# Reading a nanobody interface on dissimilatory sulfite reductase D

A helical tyrosine is the landmark of this site on dissimilatory sulfite reductase D, with leucines, phenylalanines and short strands nearby. The binder is a 124-residue nanobody. All structures here are computer models, and every binding outcome is a prediction drawn from them rather than a measurement.

Target sequence: MKRIDRHEVIRAIQRHLQLRKEERRLPLIVLKEQLSSVVGYDFDTLRPILLDLYQEGLLISGRTLNSTYFTLPEYV

Starting nanobody: QVQLVESGGSLVQPGGSLRLSCAASGRTDSLKDMGWFRQAPGKEREFVAAIYETFDATNYADSAKGRFTLSRDNTKNTVYLQMNSLKPDDTAVYYCAATTRSAGFGSGRNADYWGQGTQVTVSS

This is the structural model for those sequences.
Amino acid sequence: MKRIDRHEVIRAIQRHLQLRKEERRLPLIVLKEQLSSVVGYDFDTLRPILLDLYQEGLLISGRTLNSTYFTLPEYV
Amino acid sequence: QVQLVESGGSLVQPGGSLRLSCAASGRTDSLKDMGWFRQAPGKEREFVAAIYETFDATNYADSAKGRFTLSRDNTKNTVYLQMNSLKPDDTAVYYCAATTRSAGFGSGRNADYWGQGTQVTVSS
Repeated sequence: MKRIDRHEVIRAIQRHLQLRKEERRLPLIVLKEQLSSVVGYDFDTLRPILLDLYQEGLLISGRTLNSTYFTLPEYV
Repeated sequence: QVQLVESGGSLVQPGGSLRLSCAASGRTDSLKDMGWFRQAPGKEREFVAAIYETFDATNYADSAKGRFTLSRDNTKNTVYLQMNSLKPDDTAVYYCAATTRSAGFGSGRNADYWGQGTQVTVSS
């Protein structure tokens, strides 16, 4: 069984946000519907990892008008 | 402001059950997450369970898994903690917590509001 490494998840999100920052594209977030392509796993698979990261304060998440966003503390 | 009021704490025998409730009132439209912590005498406050709105999911501490169930009444901003198979080690003051922040509770440092606590005692 392949276990998803939470550091892999953080690195993927960070890479995406850093690219947006370098391209001067605001806001520095990942939407829920984009997350699968950014990280490489479907959301149901990622949910327990994201929940643990959120619980620990390592992941920022909130609501947009029609969706959910994710970001990292260093990009807030 | 938001006020959190817990109820349901009681004395119960080992193996028994209790249901705790926490009602939020005031400007509750800014609340994101709600959950429960507990503190036994001489111990640090510890996480028990939380409902995280953005994940539409409930998170449980290892000590609570399989025995406790957290649920929410969305129309009343009330959360319930159903505690089954209670053990003496579950004896503690149980605190309701809520946050407006975009980050989880952590060890409790991100909680913006706390209730007064309700005592649960599990003793023969």

Numbering runs sequentially along each chain, without an antibody scheme. At the start, the binder's CDR2 loop lies against target Leu51, Tyr54 and their neighbors, Asp33 in CDR1 hydrogen-bonds to target Tyr54, and CDR3 pairs with the target's backbone. Each variant adds one binder mutation to the current lead, the best design so far, and is compared with it.

## 1. F55E

Q: What happens when F55E puts glutamate into CDR2?

A: The mutation is predicted to be damaging. Binder Phe55 packs against target Leu50, Leu51, Tyr54 and Phe70, and its backbone hydrogen-bonds to target Arg47. The glutamate variant cannot be placed reliably, so its contacts are unknown, but burying a charge among these side chains is probably costly. The starting design stays ahead.

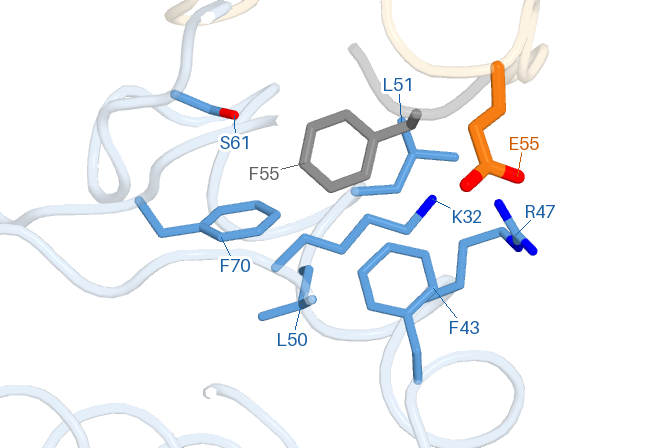
F55E laid onto the earlier pose near target Leu50, Leu51 and Phe70, with the old side chain gray, the new one orange and target residues blue. Here and below, any dashes link polar atoms that lie close in one sampled model; some don't hold up in repeat predictions, and the text doesn't count them.

## 2. Y52F

Q: How does Y52F, which removes a hydroxyl from CDR2, fare?

A: It is a predicted gain and becomes the current lead. Phenylalanine keeps the tyrosine's packing on target Leu51, Tyr54 and Gln55 but gives up its hydrogen bond to Gln55. Binder Gly104 also loses a backbone bond to target Tyr54. Lost bonds do not explain an improvement, though a less polar ring may suit this partly greasy surface.

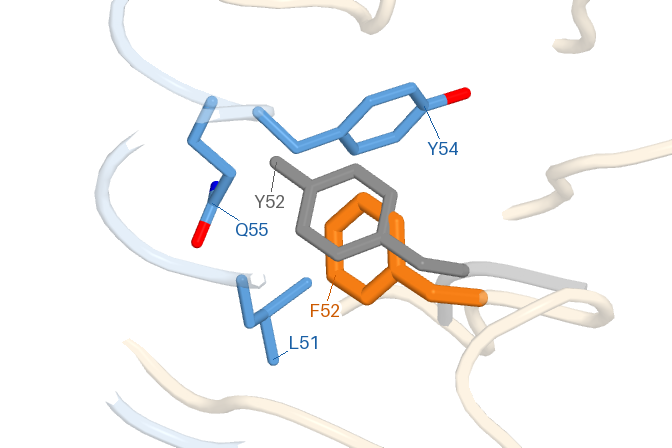
Y52F beside target Leu51, Tyr54 and Gln55.

## 3. G104S

Q: What follows when G104S adds a side chain in CDR3?

A: This variant is a poorer predicted binder and is dropped. Glycine only grazes target Tyr54, whereas serine hydrogen-bonds to its backbone. Other contacts form too, but binder Glu53 stops packing on target Arg63, and binder Thr54 loses its hold on target Ser61 and Gly62. The local bond seems to come at CDR2's expense.

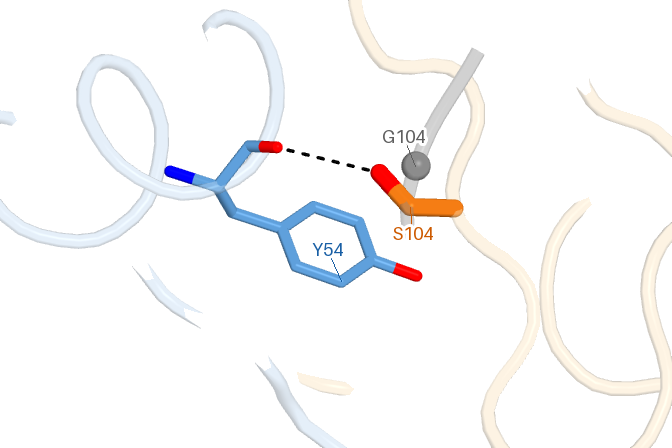
G104S beside target Tyr54.

## 4. E53D

Q: What is the effect of E53D, which shortens an acidic side chain in CDR2?

A: It is predicted to stabilize the complex and joins Y52F in the current lead. Aspartate keeps the salt bridge to target Arg63, though it packs less on that residue here than glutamate does. Binder Phe55 meanwhile trades contact with target Leu59 for Phe43. The shorter link may seat the loop better in the hydrophobic pocket.

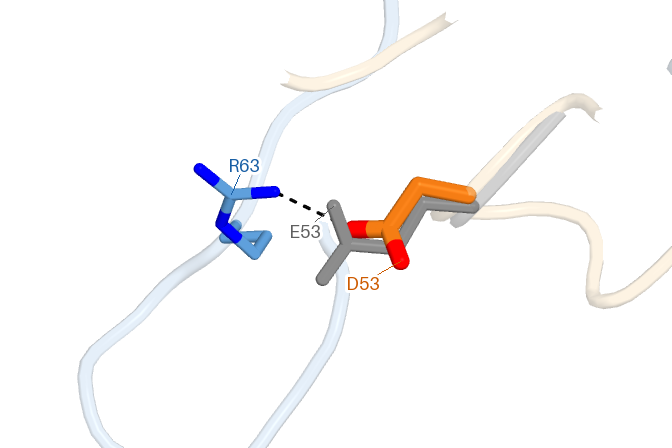
E53D beside target Arg63.

## 5. T54L

Q: How does the complex respond to T54L in CDR2?

A: The variant is predicted to bind more weakly and is not kept. Binder Thr54 hydrogen-bonds to target Ser61 and packs on Gly62 and Arg63. Leucine turns instead to target Leu51, Tyr54 and Phe70, while binder Phe55 loses its contact with Tyr54 and its backbone bond to target Arg47. Leucine may be competing for its neighbor's pocket.

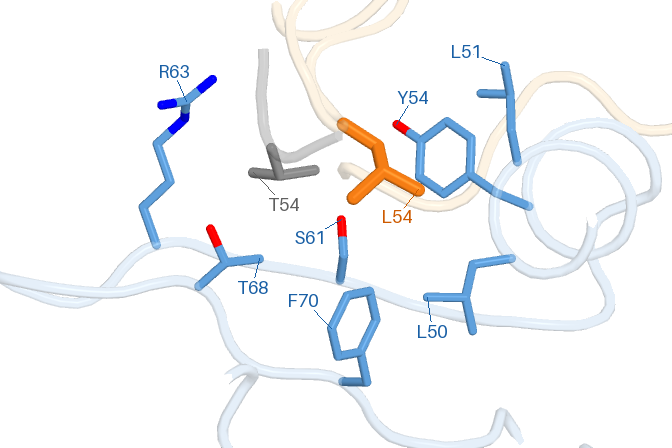
T54L among target Leu51, Tyr54, Ser61 and Phe70.

## 6. T54P

Q: What does proline do at the same position, in T54P?

A: The result is a large predicted loss, so threonine stays. Proline has no hydroxyl for target Ser61 and only brushes the surrounding surface, while binder Phe55 loses target Phe43. The ring's constraint on the backbone may also distort CDR2.

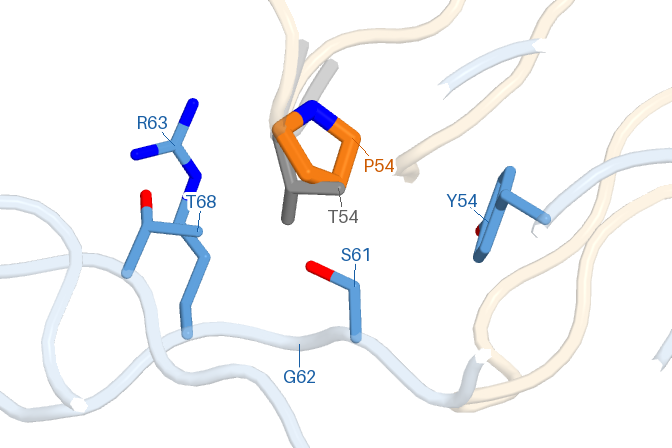
T54P near target Tyr54, Ser61, Arg63 and Thr68.

## 7. T54S

Q: And what of serine, in T54S?

A: It is predicted to be severely damaging and is discarded. The hydrogen bond to target Ser61 survives, but packing on Gly62 and Arg63 disappears, as does binder Phe55's contact with target Phe43. A hydroxyl alone seems insufficient: threonine's methyl group probably fills space and steadies the loop.

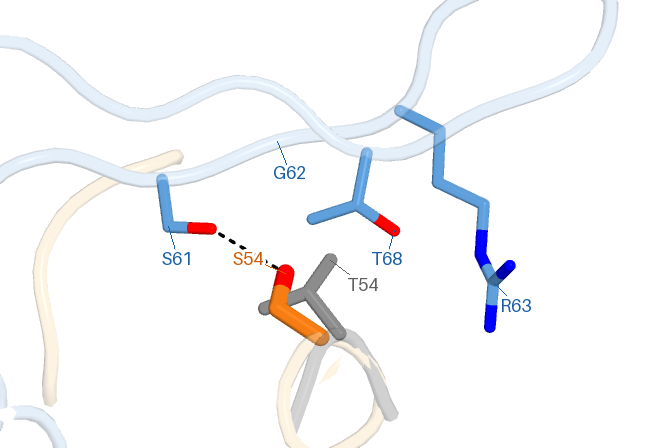
T54S beside target Ser61, Gly62 and Arg63.

## 8. F55M

Q: How does F55M, exchanging a ring for a flexible chain, compare?

A: This is a much poorer predicted binder, and phenylalanine stays. Methionine still reaches target Leu50, Leu51, Tyr54 and Phe70, but Phe43, Ser61 and the backbone bond to Arg47 are lost. Together with F55E, this suggests that the pocket needs a broad, rigid ring as well as hydrophobicity.

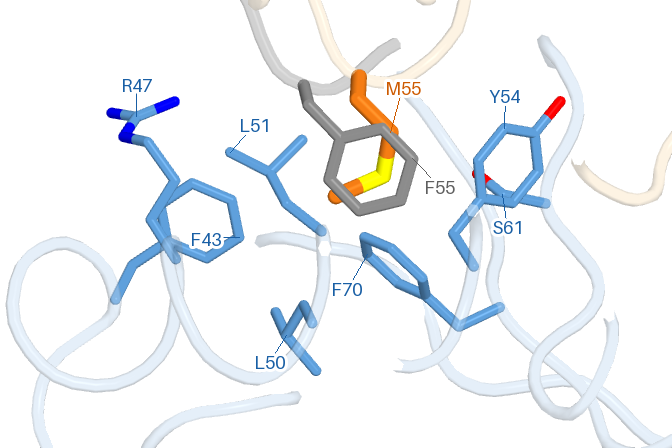
F55M among target Phe43, Leu50, Leu51, Tyr54 and Phe70.

## 9. T54Q

Q: What comes of T54Q, which brings a longer polar side chain?

A: It is predicted to destabilize the complex and is set aside. Glutamine hydrogen-bonds to target Tyr54 and packs on Thr68, abandoning threonine's contacts with Ser61, Gly62 and Arg63. The salt bridge from binder Asp53 also breaks. Like the other replacements here, glutamine apparently cannot reproduce threonine's compact fit against the strand.

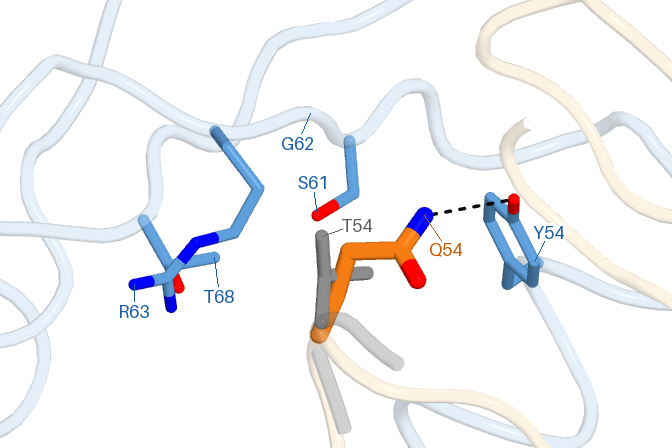
T54Q near target Tyr54, Ser61 and Thr68.

## 10. D53W

Q: What happens when D53W puts a bulky aromatic in CDR2?

A: The variant is predicted to bind far more weakly, so aspartate remains. The salt bridge to target Arg63 vanishes, and tryptophan finds no lasting partner. Binder Phe55 also loses target Phe43. Facing this arginine, a compact negative charge appears more useful than bulk.

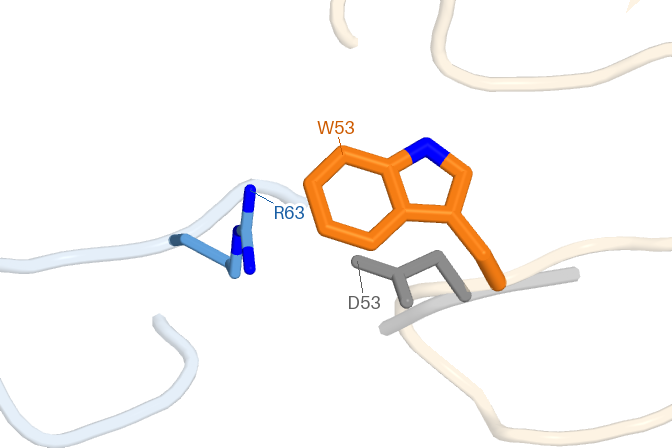
D53W near target Arg63.

## 11. A103T

Q: How does A103T in CDR3 turn out?

A: It is predicted to be advantageous, and the current lead now carries Y52F, E53D and A103T. Alanine scarcely reaches target Tyr54, whereas threonine packs on target Ile60. That contact between branched side chains plausibly outweighs the hydrogen bond that binder Ser102 loses to target Tyr69.

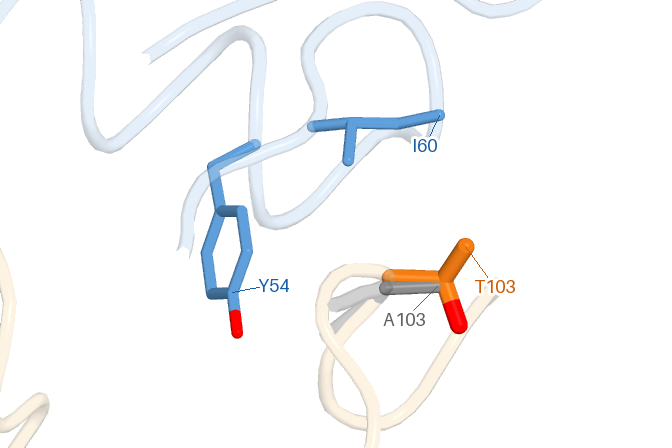
A103T near target Tyr54 and Ile60.

## 12. F105R

Q: What results from F105R, which adds a positive charge to CDR3?

A: A large predicted loss follows, and the mutation is dropped. Binder Phe105 has no consistent target contact, and arginine only skims target Ile60, yet the nanobody shifts position. Binder residues 102 to 104 lose their hold on target Ser61, Ile60 and Tyr54. Binder Asp56 gains a salt bridge to target Lys32, but binder Arg101 ends up near the like-charged target Arg63. Phe105 may support the loop's shape from within.

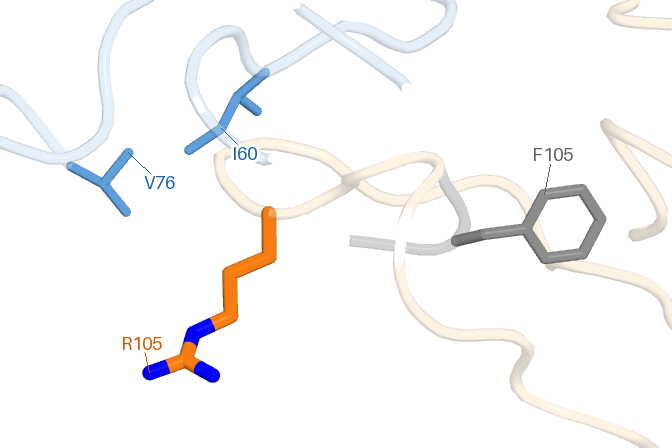
F105R near target Ile60 and Val76, with the old binder laid onto the new pose.

## 13. R101I

Q: What does R101I do at another CDR3 position?

A: It is predicted to destabilize the complex greatly, so arginine stays. Neither residue makes more than glancing contact with the target. Elsewhere, binder Thr54, Phe55 and Thr103 lose their packing on target Gly62, Ser61 and Ile60, respectively. The effect looks indirect, perhaps through the way the loops are held.

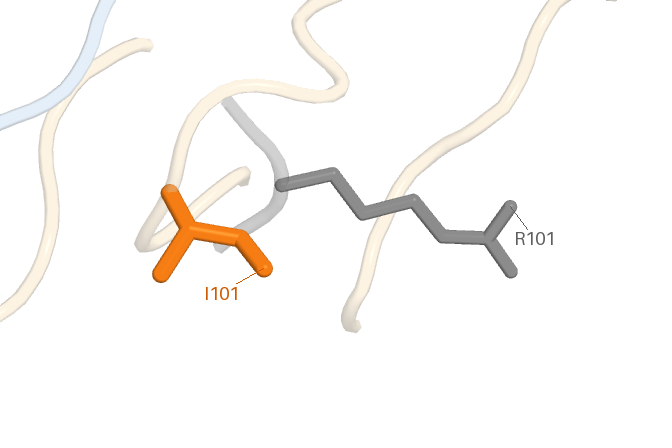
R101I, with no target residue close enough to be drawn.

## 14. R101N

Q: How does asparagine perform there, in R101N?

A: This variant is a poorer predicted binder and is not carried forward. Unlike arginine, asparagine packs on target Gly62 and hydrogen-bonds to the backbone of Arg63. However, binder residues 102 to 104 lose their contacts with target Ser61, Ile60 and Tyr54. Both replacements pull Thr103 off Ile60, suggesting that Arg101 helps position CDR3.

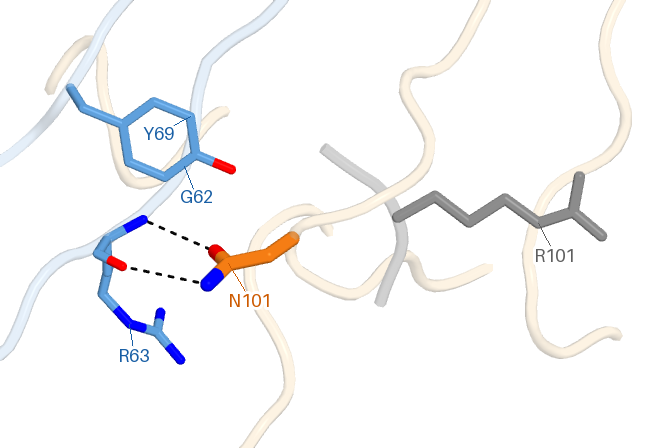
R101N near target Gly62, Arg63 and Tyr69.

## 15. S102K

Q: What is the effect of lengthening a CDR3 side chain with S102K?

A: The mutation is a predicted loss, and serine is retained. Lysine keeps serine's backbone pairing with target Ser61 and adds packing on Ile60 and a hydrogen bond to Tyr69. These contacts do not account for the outcome, although restraining a long, charged side chain may carry a cost.

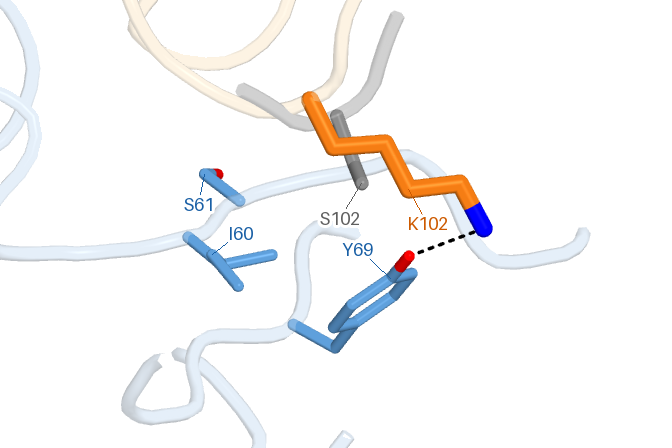
S102K beside target Ile60, Ser61 and Tyr69.

## 16. D33N

Q: What happens when D33N removes a charge from CDR1?

A: It is predicted to be highly damaging, so aspartate stays. Asparagine still packs on and hydrogen-bonds to target Tyr54. Although new contacts form elsewhere, binder Lys32 loses its bonds to target Tyr54 and Ser61, and binder Asp53 loses its salt bridge. Asp33's charge may organize this network, possibly by holding the adjacent lysine in place.

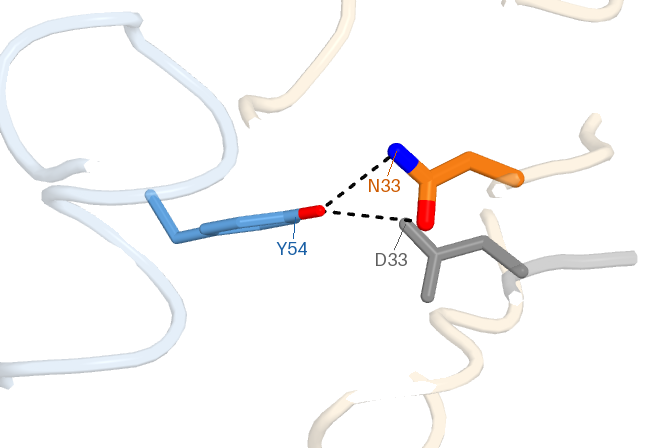
D33N beside target Tyr54.

## 17. N110S

Q: How does N110S, farther along CDR3, compare?

A: It is predicted to be tolerated, with essentially no change, and the current lead stands. Neither asparagine nor serine keeps contact with the target, which fits a position outside the interface.

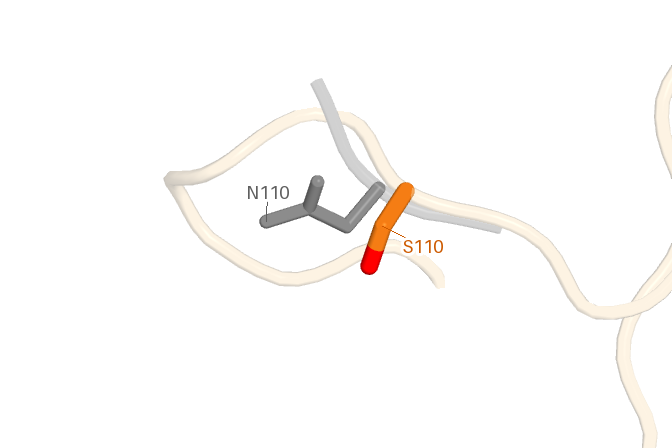
N110S, with no target residue near enough to be shown.

## 18. G106T

Q: What follows from G106T, which replaces a CDR3 glycine?

A: The variant is predicted to bind more weakly and is dropped. Glycine lightly touches target Gln55, and threonine merely brushes Tyr54, Gln55 and Gly57. The contacts offer little explanation, but a branched residue may hinder a backbone bend that glycine allows.

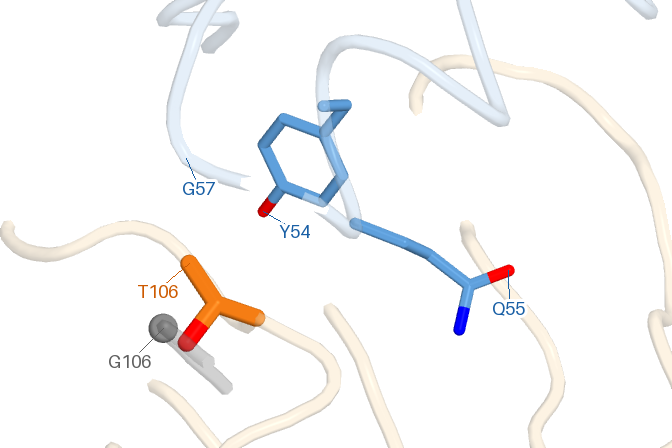
G106T near target Tyr54, Gln55 and Gly57.

## The final design

The best design combines Y52F, E53D and A103T. It is a far better predicted binder than the start, and its interface is modeled with confidence.

Final nanobody: QVQLVESGGSLVQPGGSLRLSCAASGRTDSLKDMGWFRQAPGKEREFVAAIFDTFDATNYADSAKGRFTLSRDNTKNTVYLQMNSLKPDDTAVYYCAATTRSTGFGSGRNADYWGQGTQVTVSS

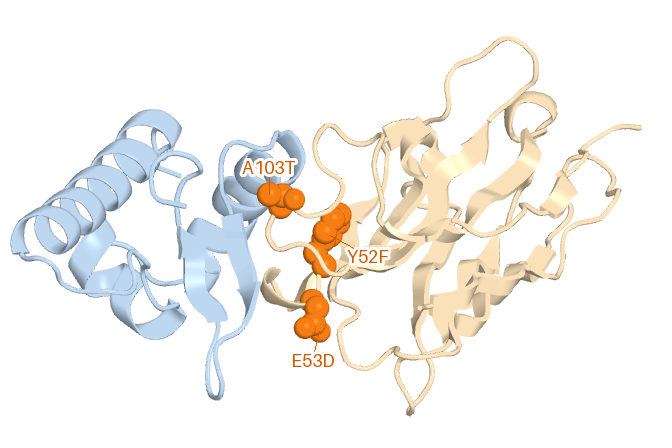
The whole final complex, with the target pale blue, the binder pale orange and the side chains that differ from the start as orange spheres.

## What this target wants from a binder

The predictions favor aromatic rings against the target's helices. Binder Phe55 fills the pocket formed by target Phe43, Leu50, Leu51, Tyr54 and Phe70, while binder Phe52 covers target Leu51, Tyr54 and Gln55 without needing a hydroxyl. Binder Asn59 adds a hydrogen bond to target Gln55.

Along the strand, they favor compact side chains: binder Asp53 for the salt bridge to target Arg63, Thr54 for both bonding to target Ser61 and packing nearby, and Thr103 against target Ile60. Binder Ser102 and Gly104 contribute backbone bonds to target Ser61 and Tyr54. In CDR1, the models favor a charged Asp33, which joins binder Lys32 in bonding to target Tyr54.

The predictions argue against a charge or a flexible chain at binder position 55, aromatic bulk at 53, replacing Thr54, and enlarging Ser102, Gly104 or Gly106. They also favor keeping binder Arg101 and Phe105, which seem to shape the interface while hardly touching the target. A new contact is a poor bargain when it displaces those the loops already make.